Q: How can a binder cover a patch of leucine, valine and alanine while also satisfying the amides and charges around it? That is the problem posed by this anti-sigma-factor antagonist from Cyanobacteriota.

The target sequence is: MRSVETSVKVVRPVGALTSANVDAFKEEMIHAITSTSANEVAIDMAAVDSVDNSGLIALLAGCDTAKRHRKRLSLCDVAPRVRIVFELAQLDRAVSMVDSQELQAA

The starting minibinder, of 71 residues, is: SIITEEQALSIAQVKIYLLRRLKRSGASPEEKRREKRRFRRGLERAKRLYGGEYSDELREAFDEVERLLND

Here is the predicted structure of the unmutated complex.
């Protein structure tokens, strides 16, 4: 009767993930990971148009925090021009990348 | 060029971070060698996709990645 319904906590950054705005994003992401009762946190990247090293390292910090809290962290809807930067930086092995349909199907 | 100098620099800096993290990890020597081969392929691809002149900063970052790969 009381089944645990798996939900996904979603964080939605907008624009460029660079030193100018990454601290606020990192804080929001880490708080979401540490405070949610959900077992998965998704970073909705649909509105993100670029990422520099600060943004990439912040996402890695999120992955490390999620691992410590036994939660899955994934990125969804990563634009092709941003995805190529992730792949060249070898972050695609450290971070799950999915699309929104895969989240809904799960 | 397909990627900008700023992107190439960001990629190199993240690779430095990840390679230092790999060195500290409990992964086996065999697993570390496998990961370094993947990082080397990614570095070579980034150099090709950038294709431009290296600023001193970019050259230093690429050289640091190379040093960590050979460590």
């Amino acid at each position: 009767m009381r089944s645990v319904e798996t939900s996904v906590k979603v964080v939605r950054p907008v624009g460029a993930l660079t030193s100018a705005n990454v601290d606020a994003f990192k804080e929001e992401m880490i708080h979401a990971i540490t405070s949610t009762s959900a077992n998965e946190v998704a970073i909705d990247m649909a509105a993100v148009d670029s990422v520099d090293n600060s943004g990439l390292i912040a996402l890695l910090a999120g992955c490390d925090t999620a691992k410590r809290h036994r939660k899955r962290l994934s990125l969804c809807d990563v634009a092709p021009r941003v995805r190529i930067v992730f792949e060249l930086a070898q972050l695609d092995r450290a971070v799950s990348m999915v699309d929104s349909q895969e989240l809904q199907a799960a | 060029s397909i990627i900008t100098e700023e992107q190439a620099l960001s990629i190199a800096q993240v690779k430095i971070y990840l390679l230092r993290r790999l060195k500290r990890s409990g992964a086996s020597p065999e697993e570390k060698r496998r990961e370094k081969r993947r990082f080397r392929r990614g570095l070579e691809r980034a150099k090709r996709l950038y294709g431009g002149e290296y600023s001193d900063e970019l050259r230093e970052a690429f050289d640091e990645v190379e040093r960590l790969l050979n460590d």

A: The binder's first helix lays I11 and V14 against nonpolar target residues, including L56, L88 and A89, while its second helix meets target L88, Q90 and R93. All structures and outcomes here are computed, not measured. A mutant replaces the baseline, the best design so far, only if it improves on it.

Q: What do the binder mutations L18→Y/A46→S do?

A: The modelled interface is about as good as before. In the first helix, tyrosine gives up leucine's packing on target L60. Position 46, in the second, only grazes target L88 with either side chain.

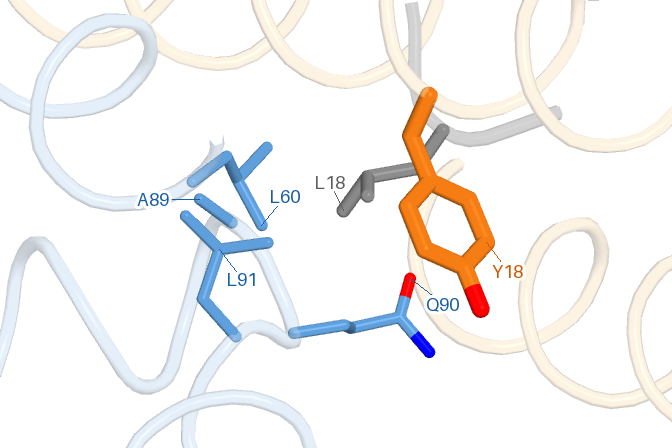
Binder L18→Y is shown near target L60 and Q90, with the old side chain gray, the new one orange and target residues blue. The close-ups each come from a single predicted structure, whose polar contacts are dashed; some don't hold up in repeat predictions, and the text doesn't count them.

Q: And S10→G/I11→V, in the first helix?

A: That is a predicted gain, and the new baseline. Glycine loses serine's packing on target D52 and N53 and its hydrogen bond to the N53 backbone. Valine keeps target L88 and A89 but leaves V85, while binder Y17 gains a hydrogen bond to target D64. Smaller side chains may let the helix settle differently, though neither mutation can be credited alone.

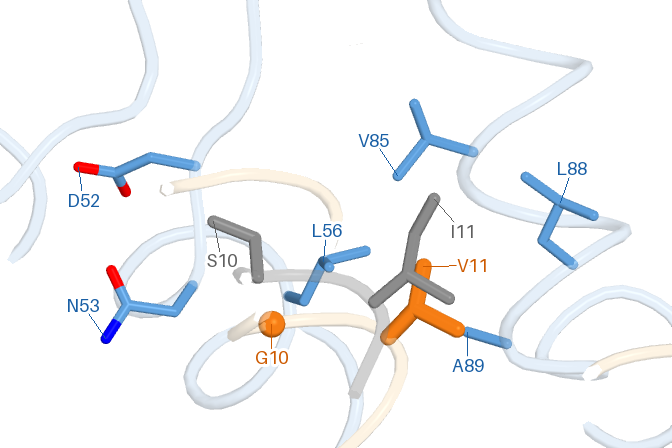
Binder S10→G/I11→V is shown with target D52, N53, V85, L88 and A89.

Q: What about K15→R/R21→N?

A: The modelled interface deteriorates sharply, with no reliable placement for the binder. In the baseline's first helix, K15 hydrogen-bonds to target Q90 and the L88 backbone, and R21 forms a salt bridge with target D64. Arginine's broad tip may fit poorly, and asparagine is short and uncharged.

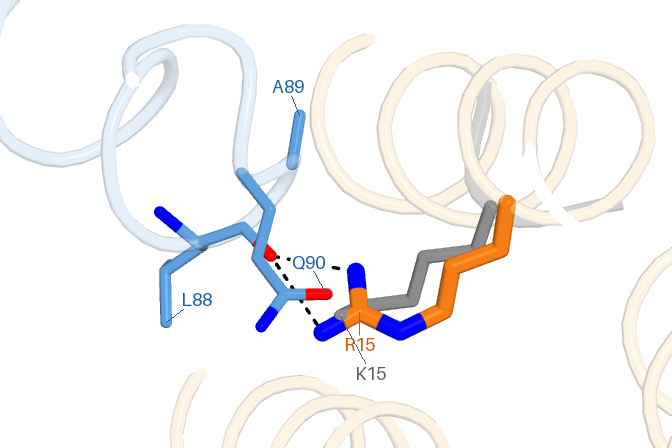
Binder K15→R is shown with target L88, A89 and Q90.

Q: How does K15→N/E35→Y fare?

A: Predicted binding hardly changes. Asparagine loses lysine's hydrogen bonds and merely brushes target L88 and A89, while tyrosine drops the second helix's salt bridge to target R93. The contacts don't explain why this is tolerated.

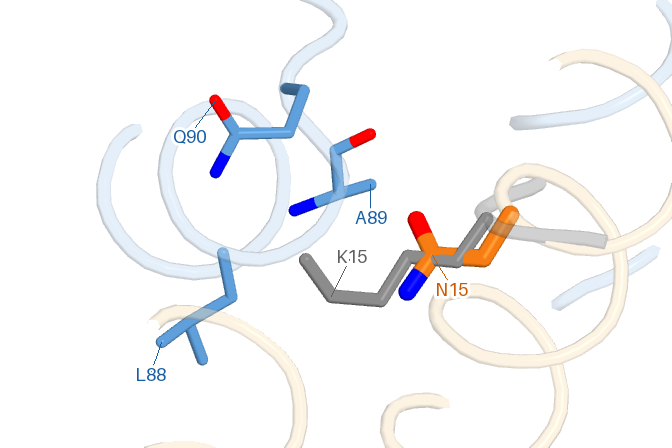
Binder K15→N is shown beside target L88, A89 and Q90.

Q: What follows from R21→Y/E35→W/R38→K?

A: This mutant is less likely to bind, by the model. Y21 loses the salt bridge to target D64, and W35 packs against target R93 without pairing its charge. K38 gains a backbone hydrogen bond to target Q90 but remains positive beside R93. Binder Y17 also releases D64, so lost polar pairing may be the cost.

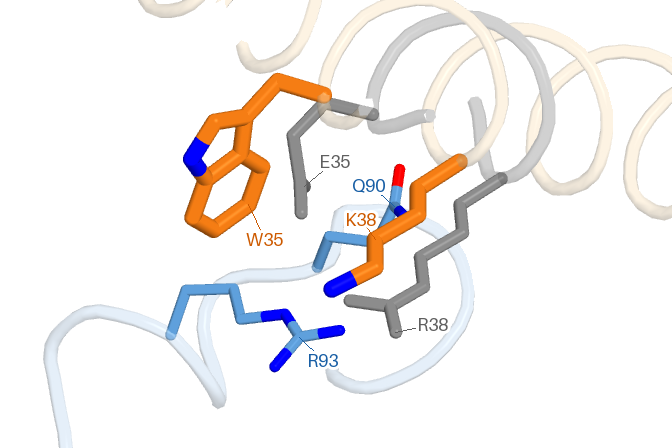
Binder E35→W/R38→K is shown with target Q90 and R93.

Q: And I3→V/V11→Y/K15→G?

A: The predicted loss is large, and no dependable bound arrangement emerges. Binder I3, in the opening loop, V11 and K15 all meet target L88 in the baseline. Tyrosine may crowd that spot, and glycine may loosen the helix.

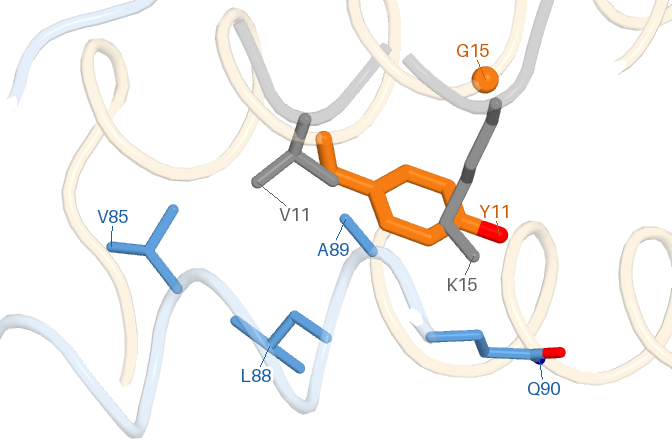
Binder V11→Y/K15→G is shown with target V85, L88, A89 and Q90.

Q: What does V11→M/K15→A/E35→Y do?

A: It is expected to hurt badly, and the binder's position becomes uncertain. Tyrosine at 35 and the loss of lysine's bonds are tolerated in K15→N/E35→Y. Suspicion therefore falls on alanine at 15, or on the longer methionine where valine meets target L88 and A89.

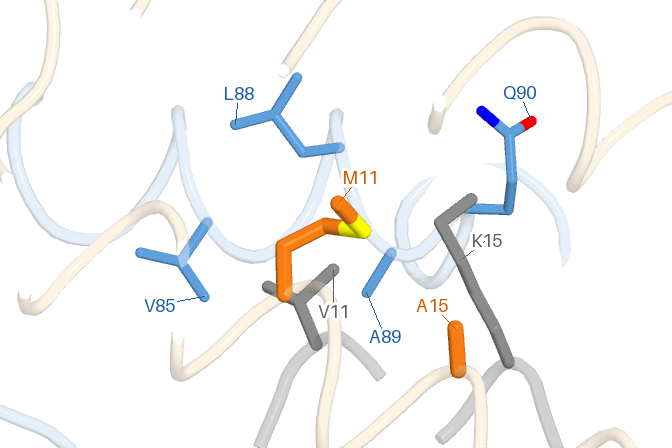
Binder V11→M/K15→A is shown near target V85, L88, A89 and Q90.

Q: What about Q7→E alone?

A: The modelled interface deteriorates. This first-helix position still rests on target V85 and gains a salt bridge to R81, but loses its hydrogen bond to the V51 backbone. Glutamine can donate to a backbone carbonyl and glutamate cannot, which may outweigh the new charge pair.

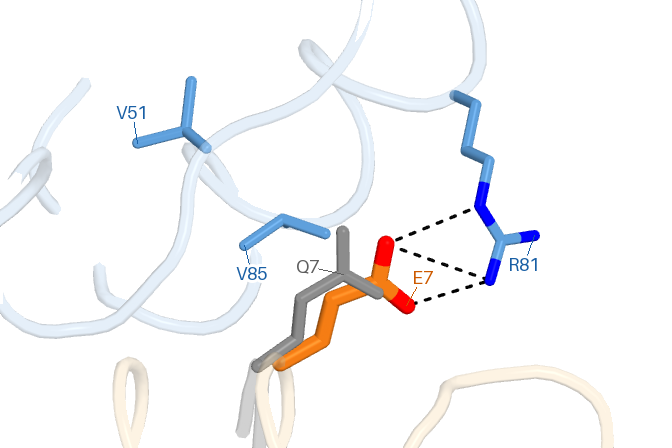
Binder Q7→E is shown with target V51, R81 and V85.

Q: And Y17→D?

A: The prediction stays about level. Aspartate still lies against target L60 but loses tyrosine's hydrogen bond to D64, suggesting that neither the ring nor that bond is essential.

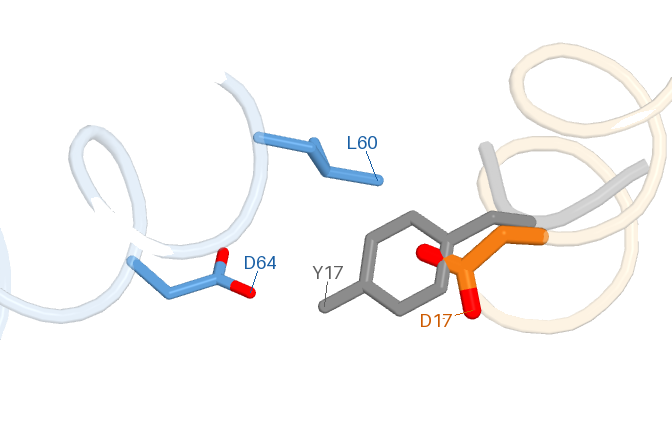
Binder Y17→D is shown with target L60 and D64.

Q: What happens with F39→Y/G42→I, in the second helix?

A: There is a predicted loss. Tyrosine gives up phenylalanine's contact with target Q90. Isoleucine presses on target A89 and Q90, where glycine only skims L88. Binder K15 trades its usual hydrogen bonds for one to the target A89 backbone, perhaps displaced by the added bulk.

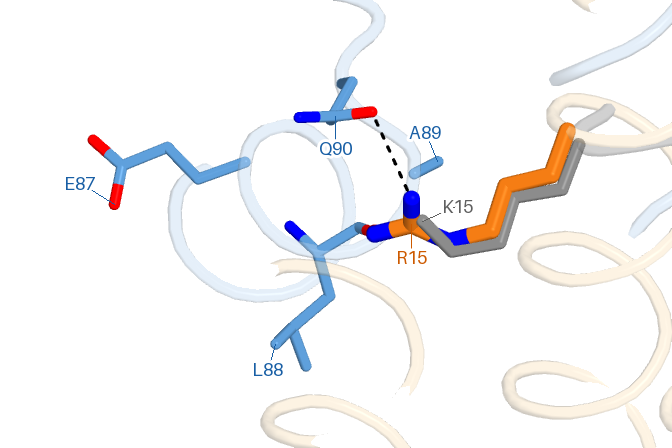
Binder K15→R is shown with target E87, L88, A89 and Q90.

Q: Against the same baseline, what does I3→A/K15→R/L49→V do?

A: It makes binding far less likely, by the model, with no trustworthy placement. Binder I3 and second-helix L49 both cover target L88, and both shrink. Arginine at 15 again accompanies a large predicted loss, but its effect is not isolated.

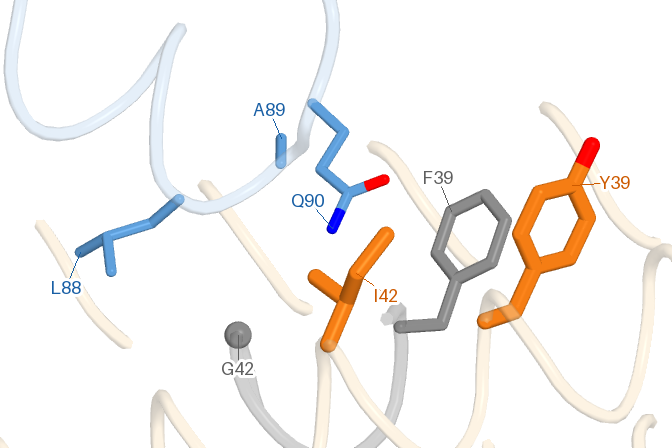
Binder F39→Y/G42→I is shown with target L88, A89 and Q90.

Q: What about F39→T?

A: The modelled interface improves, and this becomes the baseline. Threonine hydrogen-bonds to target Q90, where phenylalanine only packs; a short hydroxyl side chain plausibly suits that amide. Binder V14 gains contact with target L60, and binder L18 with Q90, although R21 loses its salt bridge to target D64.

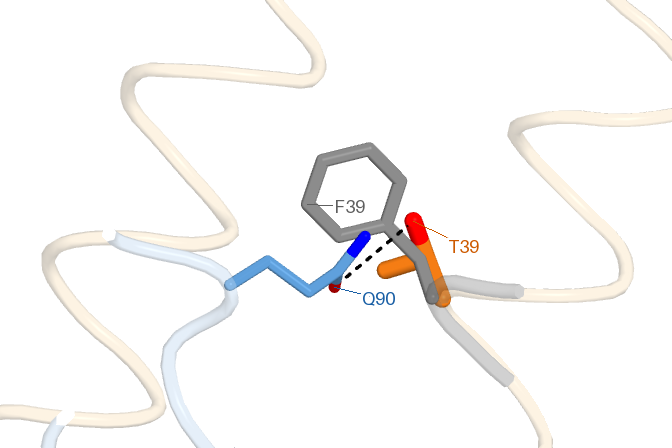
Binder F39→T is shown beside target Q90.

Q: How does Q7→E/Q13→K/K15→Y fare?

A: A large loss is predicted. E7 again swaps the target V51 bond for a salt bridge to R81. K13 touches target N53 without glutamine's hydrogen bond, and Y15 keeps the bond to the target L88 backbone but not to Q90. These losses may compound the cost of Q7→E.

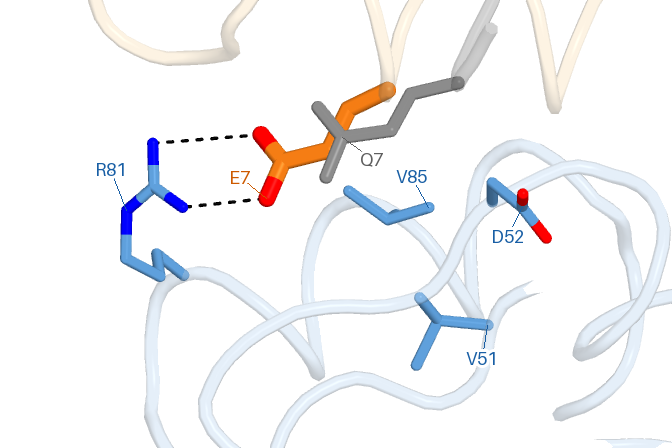
Binder Q7→E is shown near target V51, D52, R81 and V85.

Q: And Q7→F/Q13→L?

A: The modelled interface deteriorates severely, leaving the binder without a clear position. Neither nonpolar side chain can make the glutamines' hydrogen bonds to target V51 and N53, which suggests that this edge needs polar partners.

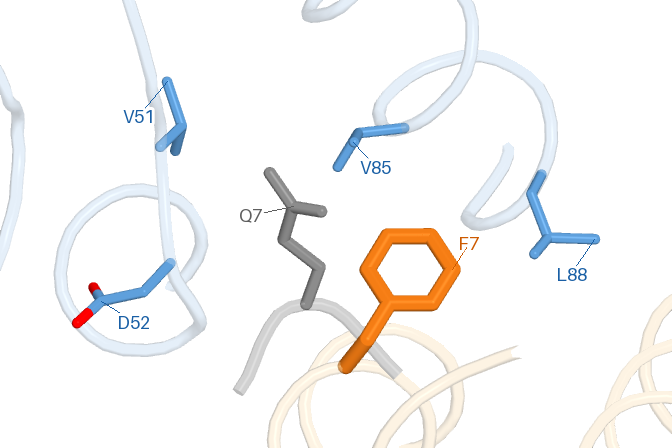
Binder Q7→F is shown with target V51, D52, V85 and L88.

Q: What does V11→S/Y17→N/L49→A do?

A: It is expected to hurt greatly. Serine hydrogen-bonds to the target L88 backbone but loses valine's packing on that residue, as does binder R45. N17 keeps target L60 but loses D64, and A49 still reaches L88. Since position 17 tolerates aspartate, thinner nonpolar cover around L88 is a likely cause.

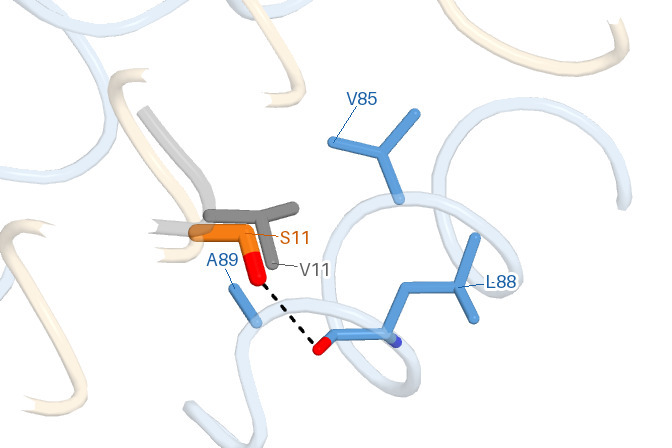
Binder V11→S is shown with target V85, L88 and A89.

Q: What about L18→S/T39→S?

A: By the model, this mutant is much less likely to bind. Target Q90 loses leucine's packing and its hydrogen bonds with binder T39 and K15. Binder Q7 also shifts from target V51 to R81. The serines may be too small to hold Q90 in place.

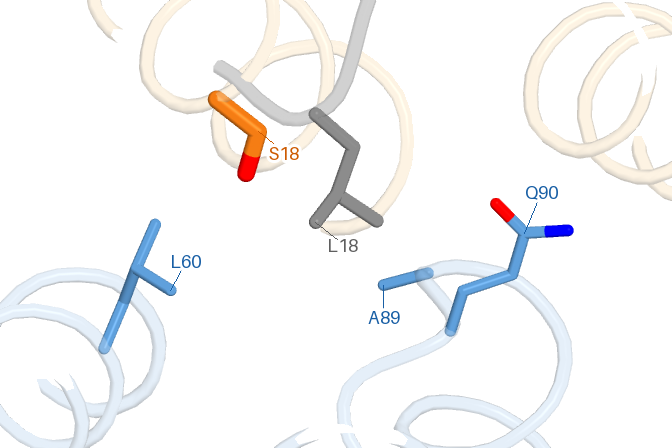
Binder L18→S is shown with target L60, A89 and Q90.

Q: And E6→Q/R38→I/L49→A?

A: These are expected to help, and they join the baseline. Q6 keeps the backbone-to-backbone hydrogen bond with target N53. I38 scarcely touches the target but removes a positive charge beside R93, while A49 retreats from target L88. Relief of repulsion is a plausible reason, though no mutant isolates it.

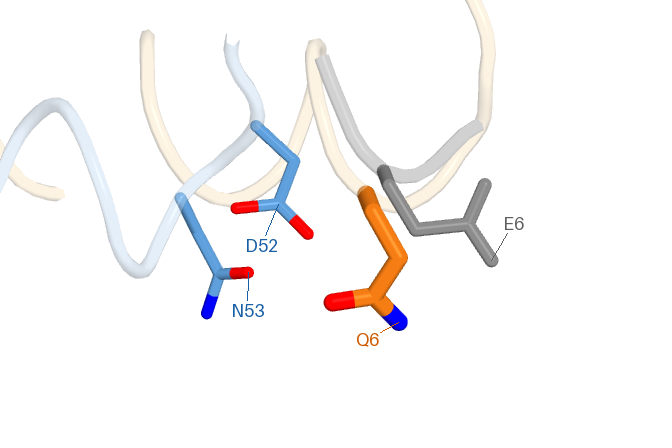
Binder E6→Q is shown with target D52 and N53.

Q: Which design is best overall?

A: The one carrying E6→Q/S10→G/I11→V/R38→I/F39→T/L49→A, a large predicted gain over the start with a confidently modelled interface.

Its sequence is: SIITEQQALGVAQVKIYLLRRLKRSGASPEEKRREKRITRRGLERAKRAYGGEYSDELREAFDEVERLLND

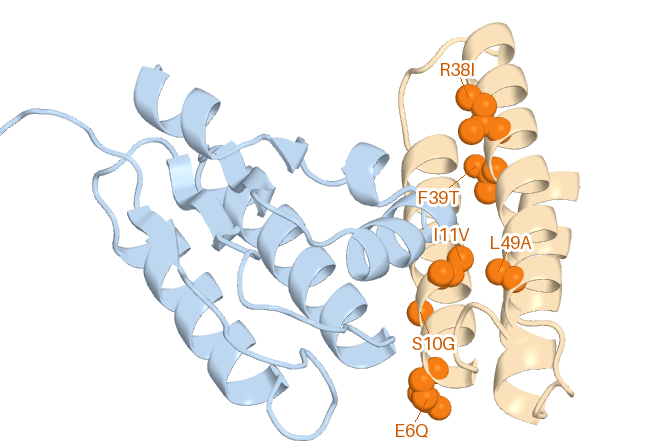
The final complex shows the target in pale blue and the binder in pale orange, with side chains that differ from the start as orange spheres.

Q: What does this target want from a binder?

A: The predictions favor compact nonpolar side chains at binder 11 and 14, covering target L56, L60, L88 and A89. Around them, they favor glutamine at 7 for the target V51 backbone, and threonine at 39 with leucine at 18 for target Q90. Lysine at 15 links target Q90 and the L88 backbone, although asparagine is tolerated in one combination. Position 17 appears more forgiving, and a neutral residue at 38 may suit target R93.

They disfavor glutamate at 7. With less certainty, because the mutations come in groups, they also disfavor long, bulky or polar residues at 11, arginine at 15, bulk at 42, and shrinking 18 and 39 together to serine.